# An antibody Fv against a bacterial inclusion body protein

The binder covered a patch of a bacterial inclusion body protein made of largely hydrophobic strands, neighboring loops and a helical glutamate. All structures and outcomes here are unverified predictions from a model, not measurements.

Target sequence: MGNEINVLIVVDVEGALASGDLNSNVYLIDTNKFFGSYNEGQEELVTTCSDGQIIVWSVASINPGDDVEITDFTGQMIDQKICVPSQSTIVTGATVWSGRVESQGSIAKYQYSCVLSFDGKAMTFDPFLNVTN

Starting Fv: VH: DVQLQESGPSLVKPSQTLSLTCSVTGDSLTNSTWSWIRKFPGNRLEYMGYVYDKEKIYYNPSLKSRISITRDTSKNQYYLDLNSVTTEDTATYYCANYVRFYWGQGTLVTVSA VL: DIVLTQSPATLSVTPGNSVSLSCRASQSVLLLLHWYQQKSHESPRLLIKFALVVVSGIPSRFSGSGSGTDFTLSINSVETEDFGMYFCQQQLKKLLTFGGGTKLEIK

Structure prediction before any mutation:
């Protein structure tokens, strides 16, 4: 039960819109460790977890007041049913996505794509879920 | 390498407009948001608002129509105007950037007759 | 408005001992909470960003924990240079708000 990993996706919405490149304008921060690729030299957006853990994804803009939401998950993580997030509404009025890691003991890095929406536009970035024991 | 420096009067009379300038060196004003914060006597911090461009401006509702934040990218400066000040506006004023986490040194402005 | 409540208001400590400073938010701010140190007549100095991330150049004795509404700044083995004011600040909403501060002072 207390085996949750909270993942915050932090987006520079204005940078992403200006460049057309979400991957260079996004961070992943999680409660096990910090860090993605946003302007601090990281090239991969990776969350490390264990089989059976619950992952909770949230998104926010680094620019105060810009709205952003997660609309979909796709890719290897989904296709192989390693973790299939589902949407839920929480107390803060924010929407989160959560799923249980079900790798059945496999140790591997699984690609997924996360679709974000801001200002009626959709952009995608391609992080990884790294399952260890 | 990035510095934010506040400048302007240290004394303003009640009912006048408080006008401050933030000069930014080592980074460009473009593609980021630039903020004003003030610290009252007694250590209370208050966020005043930000400017990004002409279309993306935010003001603290408590400051309502008294506040204006503008920028001049050719000078790499952004500005605070606070109208109709009272003694309750006495504070140390900081320019800051919360995307890149920069703060200026702060400037004390006293509002007194 | 999101209210941040810091406790205790004042914390007296003998150098070498460890302390924990609390910040509670009136609603969840996810991980969008930052910790600052401010000494007399200085600008705020960022210590911890996004609740958990220790800023480059900050001593390793500083750490942050928590998420949602309850956050902690920990200082392991306080040094004399650590005395001063500590503020938390949330960045979830357009109206950024700050806690009232905790004064860390020598016992």
């Amino acid at each position: 039960m207390g085996n949750e990993i909270n993942v915050l996706i932090v987006v520079d919405v204005e940078g992403a819109l200006a460049s057309g490149d979400l991957n260079s304008n996004v961070y992943l921060i999680d409660t096990n460790k910090f860090f993605g690729s946003y302007n601090e030299g990281q090239e991969e957006l990776v969350t490390t977890c264990s089989d059976g853990q619950i992952i909770v994804w949230s998104v926010a803009s680094i620019n105060p007041g810009d709205d952003v939401e997660i609309t979909d998950f796709t890719g290897q993580m989904i296709d192989q049913k390693i973790c299939v997030p589902s949407q839920s509404t929480i107390v803060t009025g924010a929407t989160v996505w959560s799923g249980r890691v079900e790798s059945q003991g496999s140790i591997a890095k699984y690609q997924y794509s996360c679709v974000l929406s801001f200002d009626g536009k959709a952009m995608t970035f391609d992080p990884f879920l790294n399952v260890t024991n | 390498d990035v510095q934010l420096q506040e400048s302007g009067p240290s004394l303003v009379k009640p009912s006048q407009t408080l006008s401050l300038t933030c000069s930014v060196t080592g980074d460009s004003l473009t593609n980021s948001t630039w903020s004003w914060i003030r610290k009252f006597p007694g250590n209370r911090l208050e966020y005043m608002g930000y400017v990004y461009d002409k279309e993306k401006i935010y003001y603290n509702p408590s400051l309502k129509s008294r506040i204006s934040i503008t920028r001049d990218t050719s000078k790499n400066q952004y500005y605070l105007d606070l109208n109709s000040v009272t003694t309750e506006d006495t504070a140390t004023y900081y320019c800051a950037n919360y995307v890149r986490f920069y703060w200026g040194q702060g400037t004390l402005v006293t509002v007194s007759a | 408005d999101i209210v941040l409540t810091q406790s205790p208001a004042t914390l007296s400590v003998t150098p070498g001992n460890s302390v924990s400073l609390s910040c509670r938010a009136s609603q969840s701010v996810l991980l969008l909470l930052h910790w600052y140190q401010q000494k007399s007549h200085e600008s705020p100095r960022l210590l911890i960003k996004f609740a958990l991330v220790v800023v480059s150049g900050i001593p390793s004795r500083f750490s942050g924990s928590g998420s949602g509404t309850d956050f902690t700044l920990s200082i392991n083995s306080v040094e004399t240079e650590d005395f001063g004011m500590y503020f938390c600040q949330q960045q979830l909403k357009k109206l950024l708000t700050f806690g009232g501060g905790t004064k860390l002072e020598i016992k």

Heavy- and light-chain residues carry the prefixes H: and L:, and target residues carry none. Numbering is sequential along each chain rather than by an antibody scheme. Each trial was built on, and compared with, the best design so far.

## The E14 edge and the strand face

In trial 1, the model predicted that H:Y52->H loosened the binder's hold. Histidine rested against E14 as tyrosine had, and L:F50 picked up Y27. The contacts did not explain the decline, and the mutation was dropped.

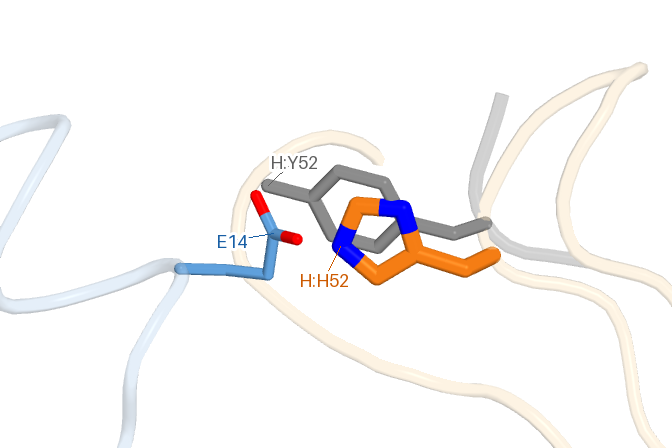
H:Y52->H beside E14, with the old side chain gray, the new one orange and target residues blue. These views use one predicted model apiece and draw its polar contacts as dashes; the description keeps to bonds found in a majority of the models.

With L:L30->P and L:F50->D in trial 2, predicted binding went down sharply. The leucine had lain against S58 and the phenylalanine against V10 and I29, but the variant could not be placed reliably. Proline may have distorted CDR-L1, or aspartate may have suited the hydrophobic strands poorly.

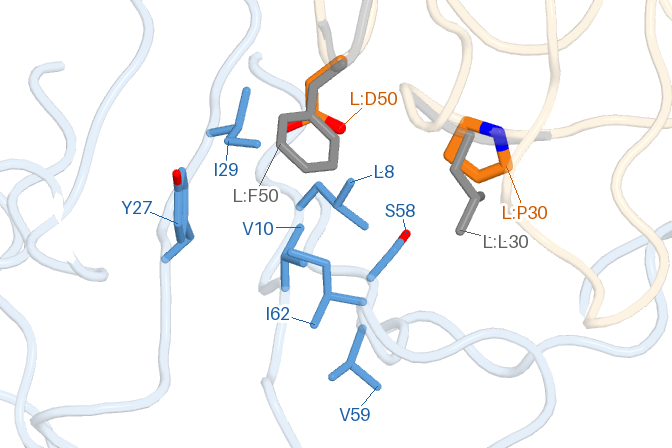
L:L30->P and L:F50->D, overlaid on the earlier pose near V10, I29 and S58.

Trial 3, H:Y52->K, was computed to be favorable and became the best design so far. Where tyrosine had only leaned on E14, lysine formed salt bridges with E14 and D66, suggesting that this acidic edge rewarded a flexible positive side chain. H:T33 and L:Q91 gained hydrogen bonds to the backbone of P64 and S61, respectively, while H:K56 lost its bridge to D66 and H:V99 left I62.

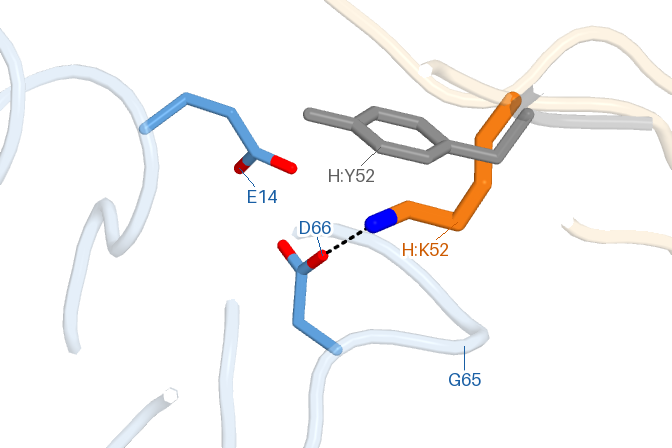
H:Y52->K with E14, G65 and D66.

## The light-chain loops and their surroundings

With L:Q27->V and L:L31->K in trial 4, modelled binding weakened greatly. Valine could not keep glutamine's hydrogen bond to the T92 backbone. The leucine had touched N6, L8, I29 and T31, whereas lysine reached only I29, and L:L30 came away from V91 and V96. A charge probably fitted this largely nonpolar site badly, though either mutation could have contributed.

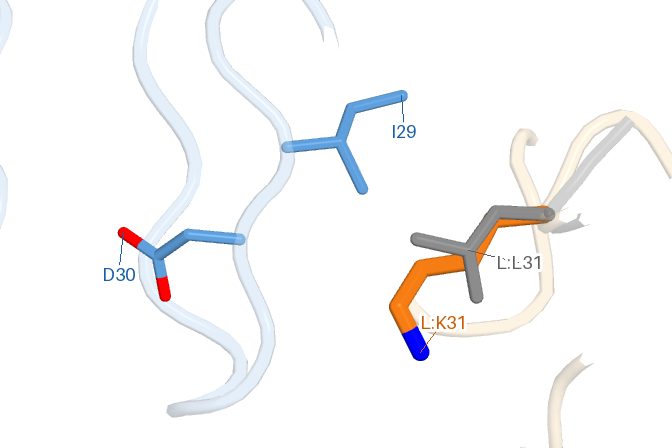
L:L31->K near I29 and D30.

In trial 5, predicted binding by the variant with L:L30->I, L:F50->R, L:L52->R and L:K94->M fell far behind the best design so far. No dependable pose emerged. The arginines replaced hydrophobic side chains covering L8, V10, I29 and T31, a plausible cause that the combination could not isolate.

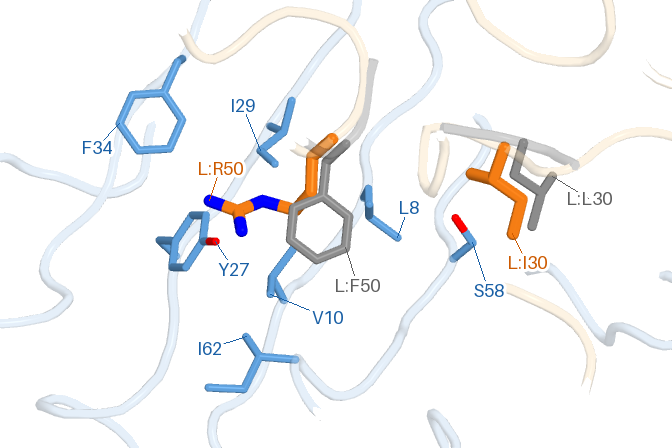
L:F50->R and L:L30->I, overlaid on the earlier pose near L8, V10, I29 and S58.

Trial 6 combined H:Y98->R, L:S28->W, L:L31->T and L:L96->F, which together likely disfavored complex formation strongly. The model again could not settle on a placement. The original residues had met P64 (H:Y98 and L:L96), V91 (L:S28) and the surface around L8 (L:L31), so several areas were disturbed at once.

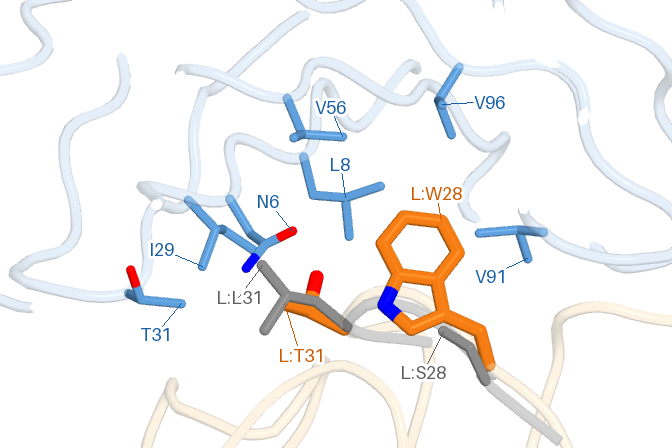
L:L31->T and L:S28->W, overlaid on the earlier pose near L8, I29 and V91.

When L:F50->L and L:L92->I were present in trial 7, the predicted hold loosened greatly. Phenylalanine had spanned L8, V10 and I29, but leucine only grazed V10, and L:I92 lost its predecessor's faint touch on T92 and A94. The binder shifted, giving up other contacts with V91, T92 and V96. Hydrophobicity alone may have been insufficient without the ring's breadth.

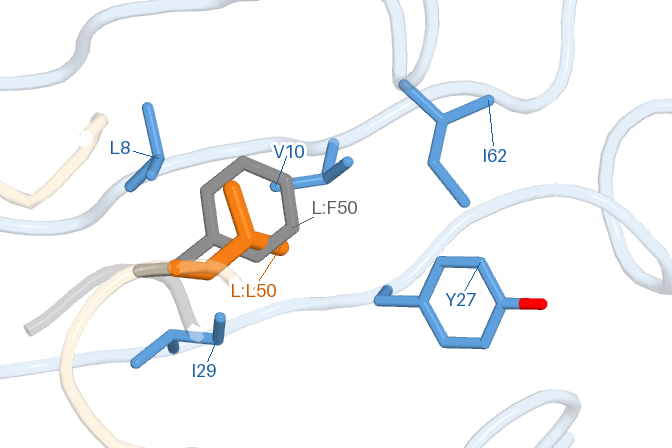
L:F50->L among L8, V10, Y27, I29 and I62.

## Around E14 and the P64 loop

With H:S32->G and L:K93->Q in trial 8, predicted binding went up, and both were carried forward. Serine had brushed N63, while glycine made a backbone hydrogen bond to E14. L:Q93 gave up lysine's faint contact with T92 and G93. Glycine may have eased the approach to E14, although serine had made that bond in trial 4, and neither mutation was tested alone.

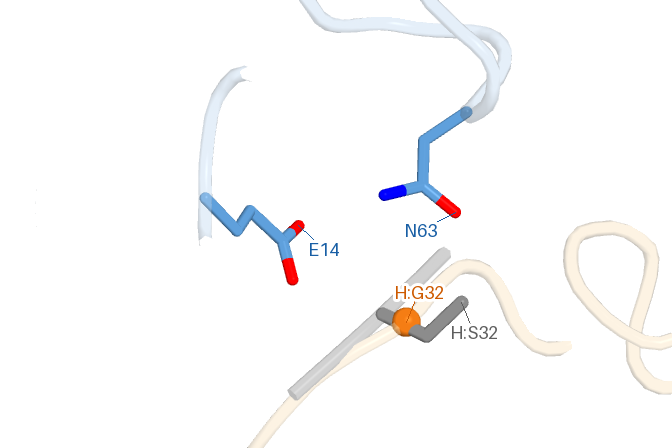
H:S32->G with E14 and N63.

The trial 9 set of H:L29->I, H:Y98->L, L:V54->L and L:Q91->S was computed to be highly unfavorable. H:L29 and L:V54 made no lasting contact before or after mutation. The shorter H:L98 lost P64, and L:S91 lost the bond to the S61 backbone. The binder shifted and H:T33 lost its bond to P64, so reduced support for this loop probably outweighed the new contacts elsewhere.

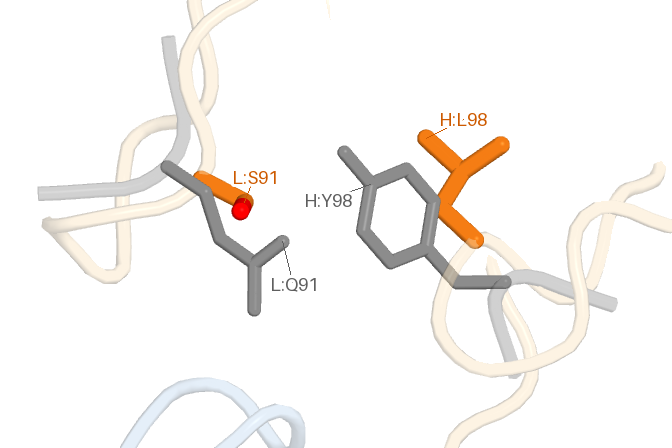
L:Q91->S and H:Y98->L, with no target residue close enough to draw.

With H:N31->R and H:T33->S in trial 10, modelled binding held about steady, and the pair was not kept. Arginine only skimmed E14 and G15, forming no salt bridge. Serine stayed against P64 and traded threonine's hydrogen bond there for one with N63, apparently an even exchange.

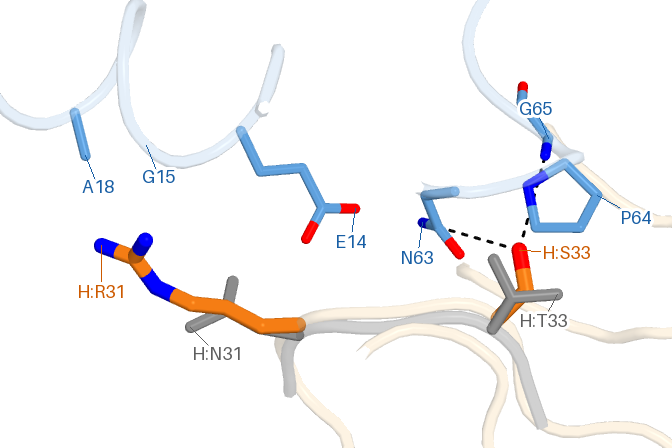
H:T33->S and H:N31->R near E14, G15, N63 and P64.

In trial 11, predicted binding by the variant with H:N31->R, H:V99->G, L:L32->I and L:L96->Y surpassed the best design so far, and all were kept. Tyrosine reached P64, which the leucine no longer steadily touched, and aromatic rings generally pair well with proline. Isoleucine preserved contact with L8 and A60, arginine remained marginal at E14, and glycine gave up valine's packing against N63. L:Q93 took over the T92 backbone bond from L:Q27, while L:Q91 lost its bond to S61. No single mutation could be credited.

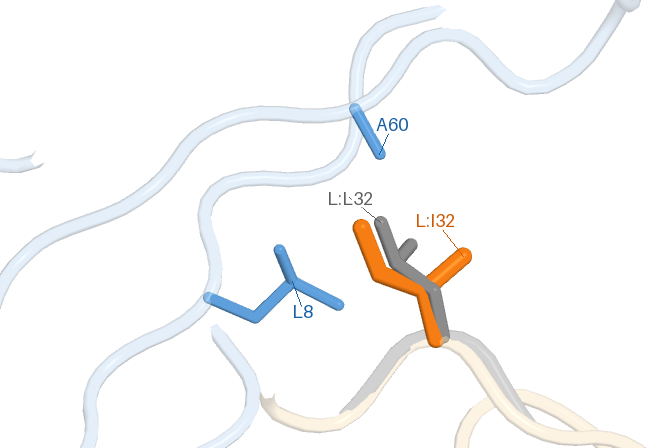
L:L32->I against L8 and A60.

Trial 12, the reversion H:K52->Y, likely disfavored complex formation and was dropped. Tyrosine hydrogen-bonded to E14 and D66 but could not replace the salt bridges. H:G32 lost its bond to E14, and H:T33 its bond to P64, while H:Y50 left that proline. This supported a role for the positive charge.

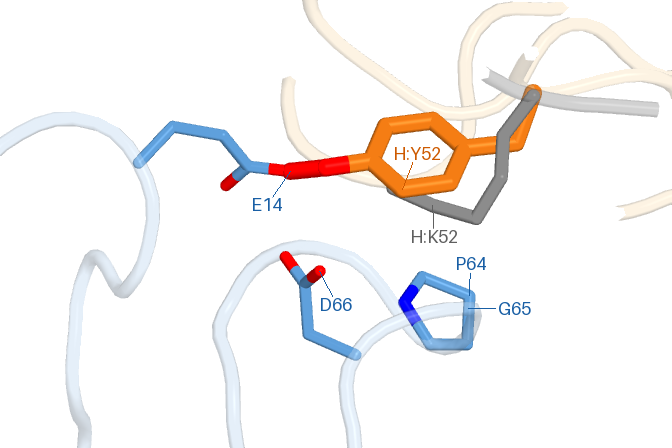
H:K52->Y with E14, P64, G65 and D66.

## The strand face and its flanking loops

With L:L31->Y present in trial 13, the predicted hold loosened drastically. Leucine had nestled against N6, L8 and T31, whereas the tyrosine variant had no trustworthy pose. Together with the earlier lysine and threonine variants, this suggested a site needing both leucine's size and its nonpolar character.

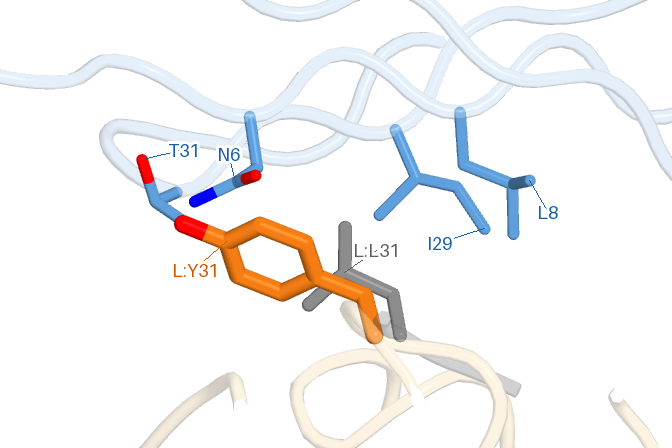
L:L31->Y, overlaid on the earlier pose near N6, L8, I29 and T31.

With H:T33->S and L:F50->G in trial 14, predicted binding went far down. Serine kept threonine's interactions with P64, but glycine left L8 and V10 uncovered and scarcely reached I29. The binder moved, and L:L30 lost V91. Since the serine had been tolerated in trial 10, the missing ring was the likelier cause.

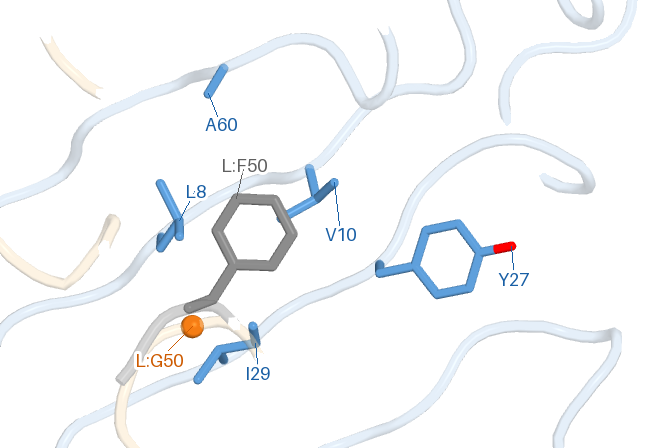
L:F50->G beside L8, V10, Y27, I29 and A60.

Trial 15, with H:G32->D, H:K52->E, L:S28->Q and L:L52->A, was computed to be very unfavorable. Aspartate bonded to N63 in place of glycine's link to E14. Glutamate bonded to the G65 backbone but forfeited the salt bridges and sat near the like-charged D66, probably causing repulsion. Glutamine lost V91, and alanine lost I29 and T31, so the damage may have been shared.

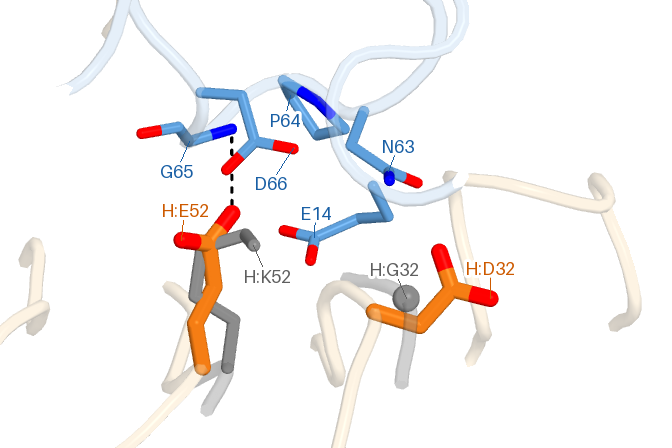
H:K52->E and H:G32->D near E14, N63, G65 and D66.

With L:Y96->S in trial 16, modelled binding weakened. Serine fell short of P64, and L:Q93 lost its bond to T92. L:L30 swapped V91 for I90 and L:L92 settled against T92, evidently without compensating. This single mutation supported the value of tyrosine against the proline.

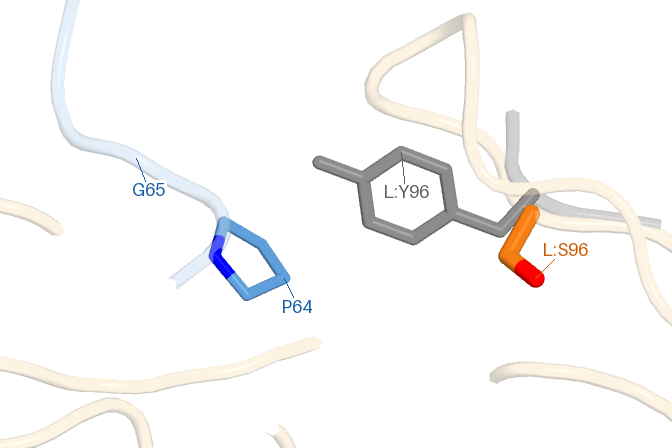
L:Y96->S near P64 and G65.

In trial 17, predicted binding by the variant with L:L30->N and L:L92->M trailed the best design so far. Asparagine hydrogen-bonded to S58 but abandoned V91 and V96. Methionine lost leucine's light contact with V91, T92 and A94, and L:Q93 again lost its bond to T92. The new polar bond apparently did not repay these losses.

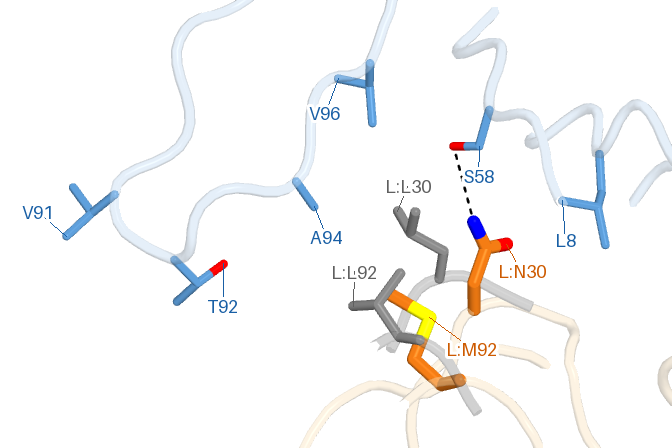
L:L30->N and L:L92->M near S58, V91, T92 and V96.

## What the predictions favor on this target

The best design overall came from trial 11 and also carried the mutations of trials 3 and 8. It had a confidently modelled interface and was predicted to bind far better than the start.

Final Fv: VH: DVQLQESGPSLVKPSQTLSLTCSVTGDSLTRGTWSWIRKFPGNRLEYMGYVKDKEKIYYNPSLKSRISITRDTSKNQYYLDLNSVTTEDTATYYCANYGRFYWGQGTLVTVSA VL: DIVLTQSPATLSVTPGNSVSLSCRASQSVLLILHWYQQKSHESPRLLIKFALVVVSGIPSRFSGSGSGTDFTLSINSVETEDFGMYFCQQQLQKLYTFGGGTKLEIK

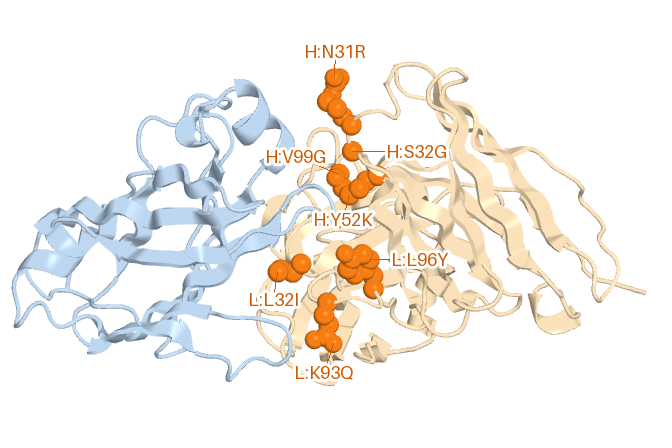
The final complex, with the target pale blue, the binder pale orange and side chains that differ from the start as orange spheres.

On the strands around L8, V10, I29 and A60, the predictions favored well-fitted hydrophobic side chains: leucine at L:31, an aliphatic residue at L:32, the ring of L:F50, and L:L52. L:L30 extended this cover to V91 and V96. At the acidic edge, they favored lysine at H:52 bridging E14 and D66, with H:G32 bonding to E14 nearby. P64 was best surrounded by H:Y50, H:Y98 and L:Y96, with a small hydroxyl side chain at H:33.

The predictions argued against neutral rings at H:52, tyrosine at L:31 and serine at L:96. On weaker evidence from combined mutations, they also argued against shrinking L:F50, placing charges on the hydrophobic strand face and bringing acidic side chains near D66.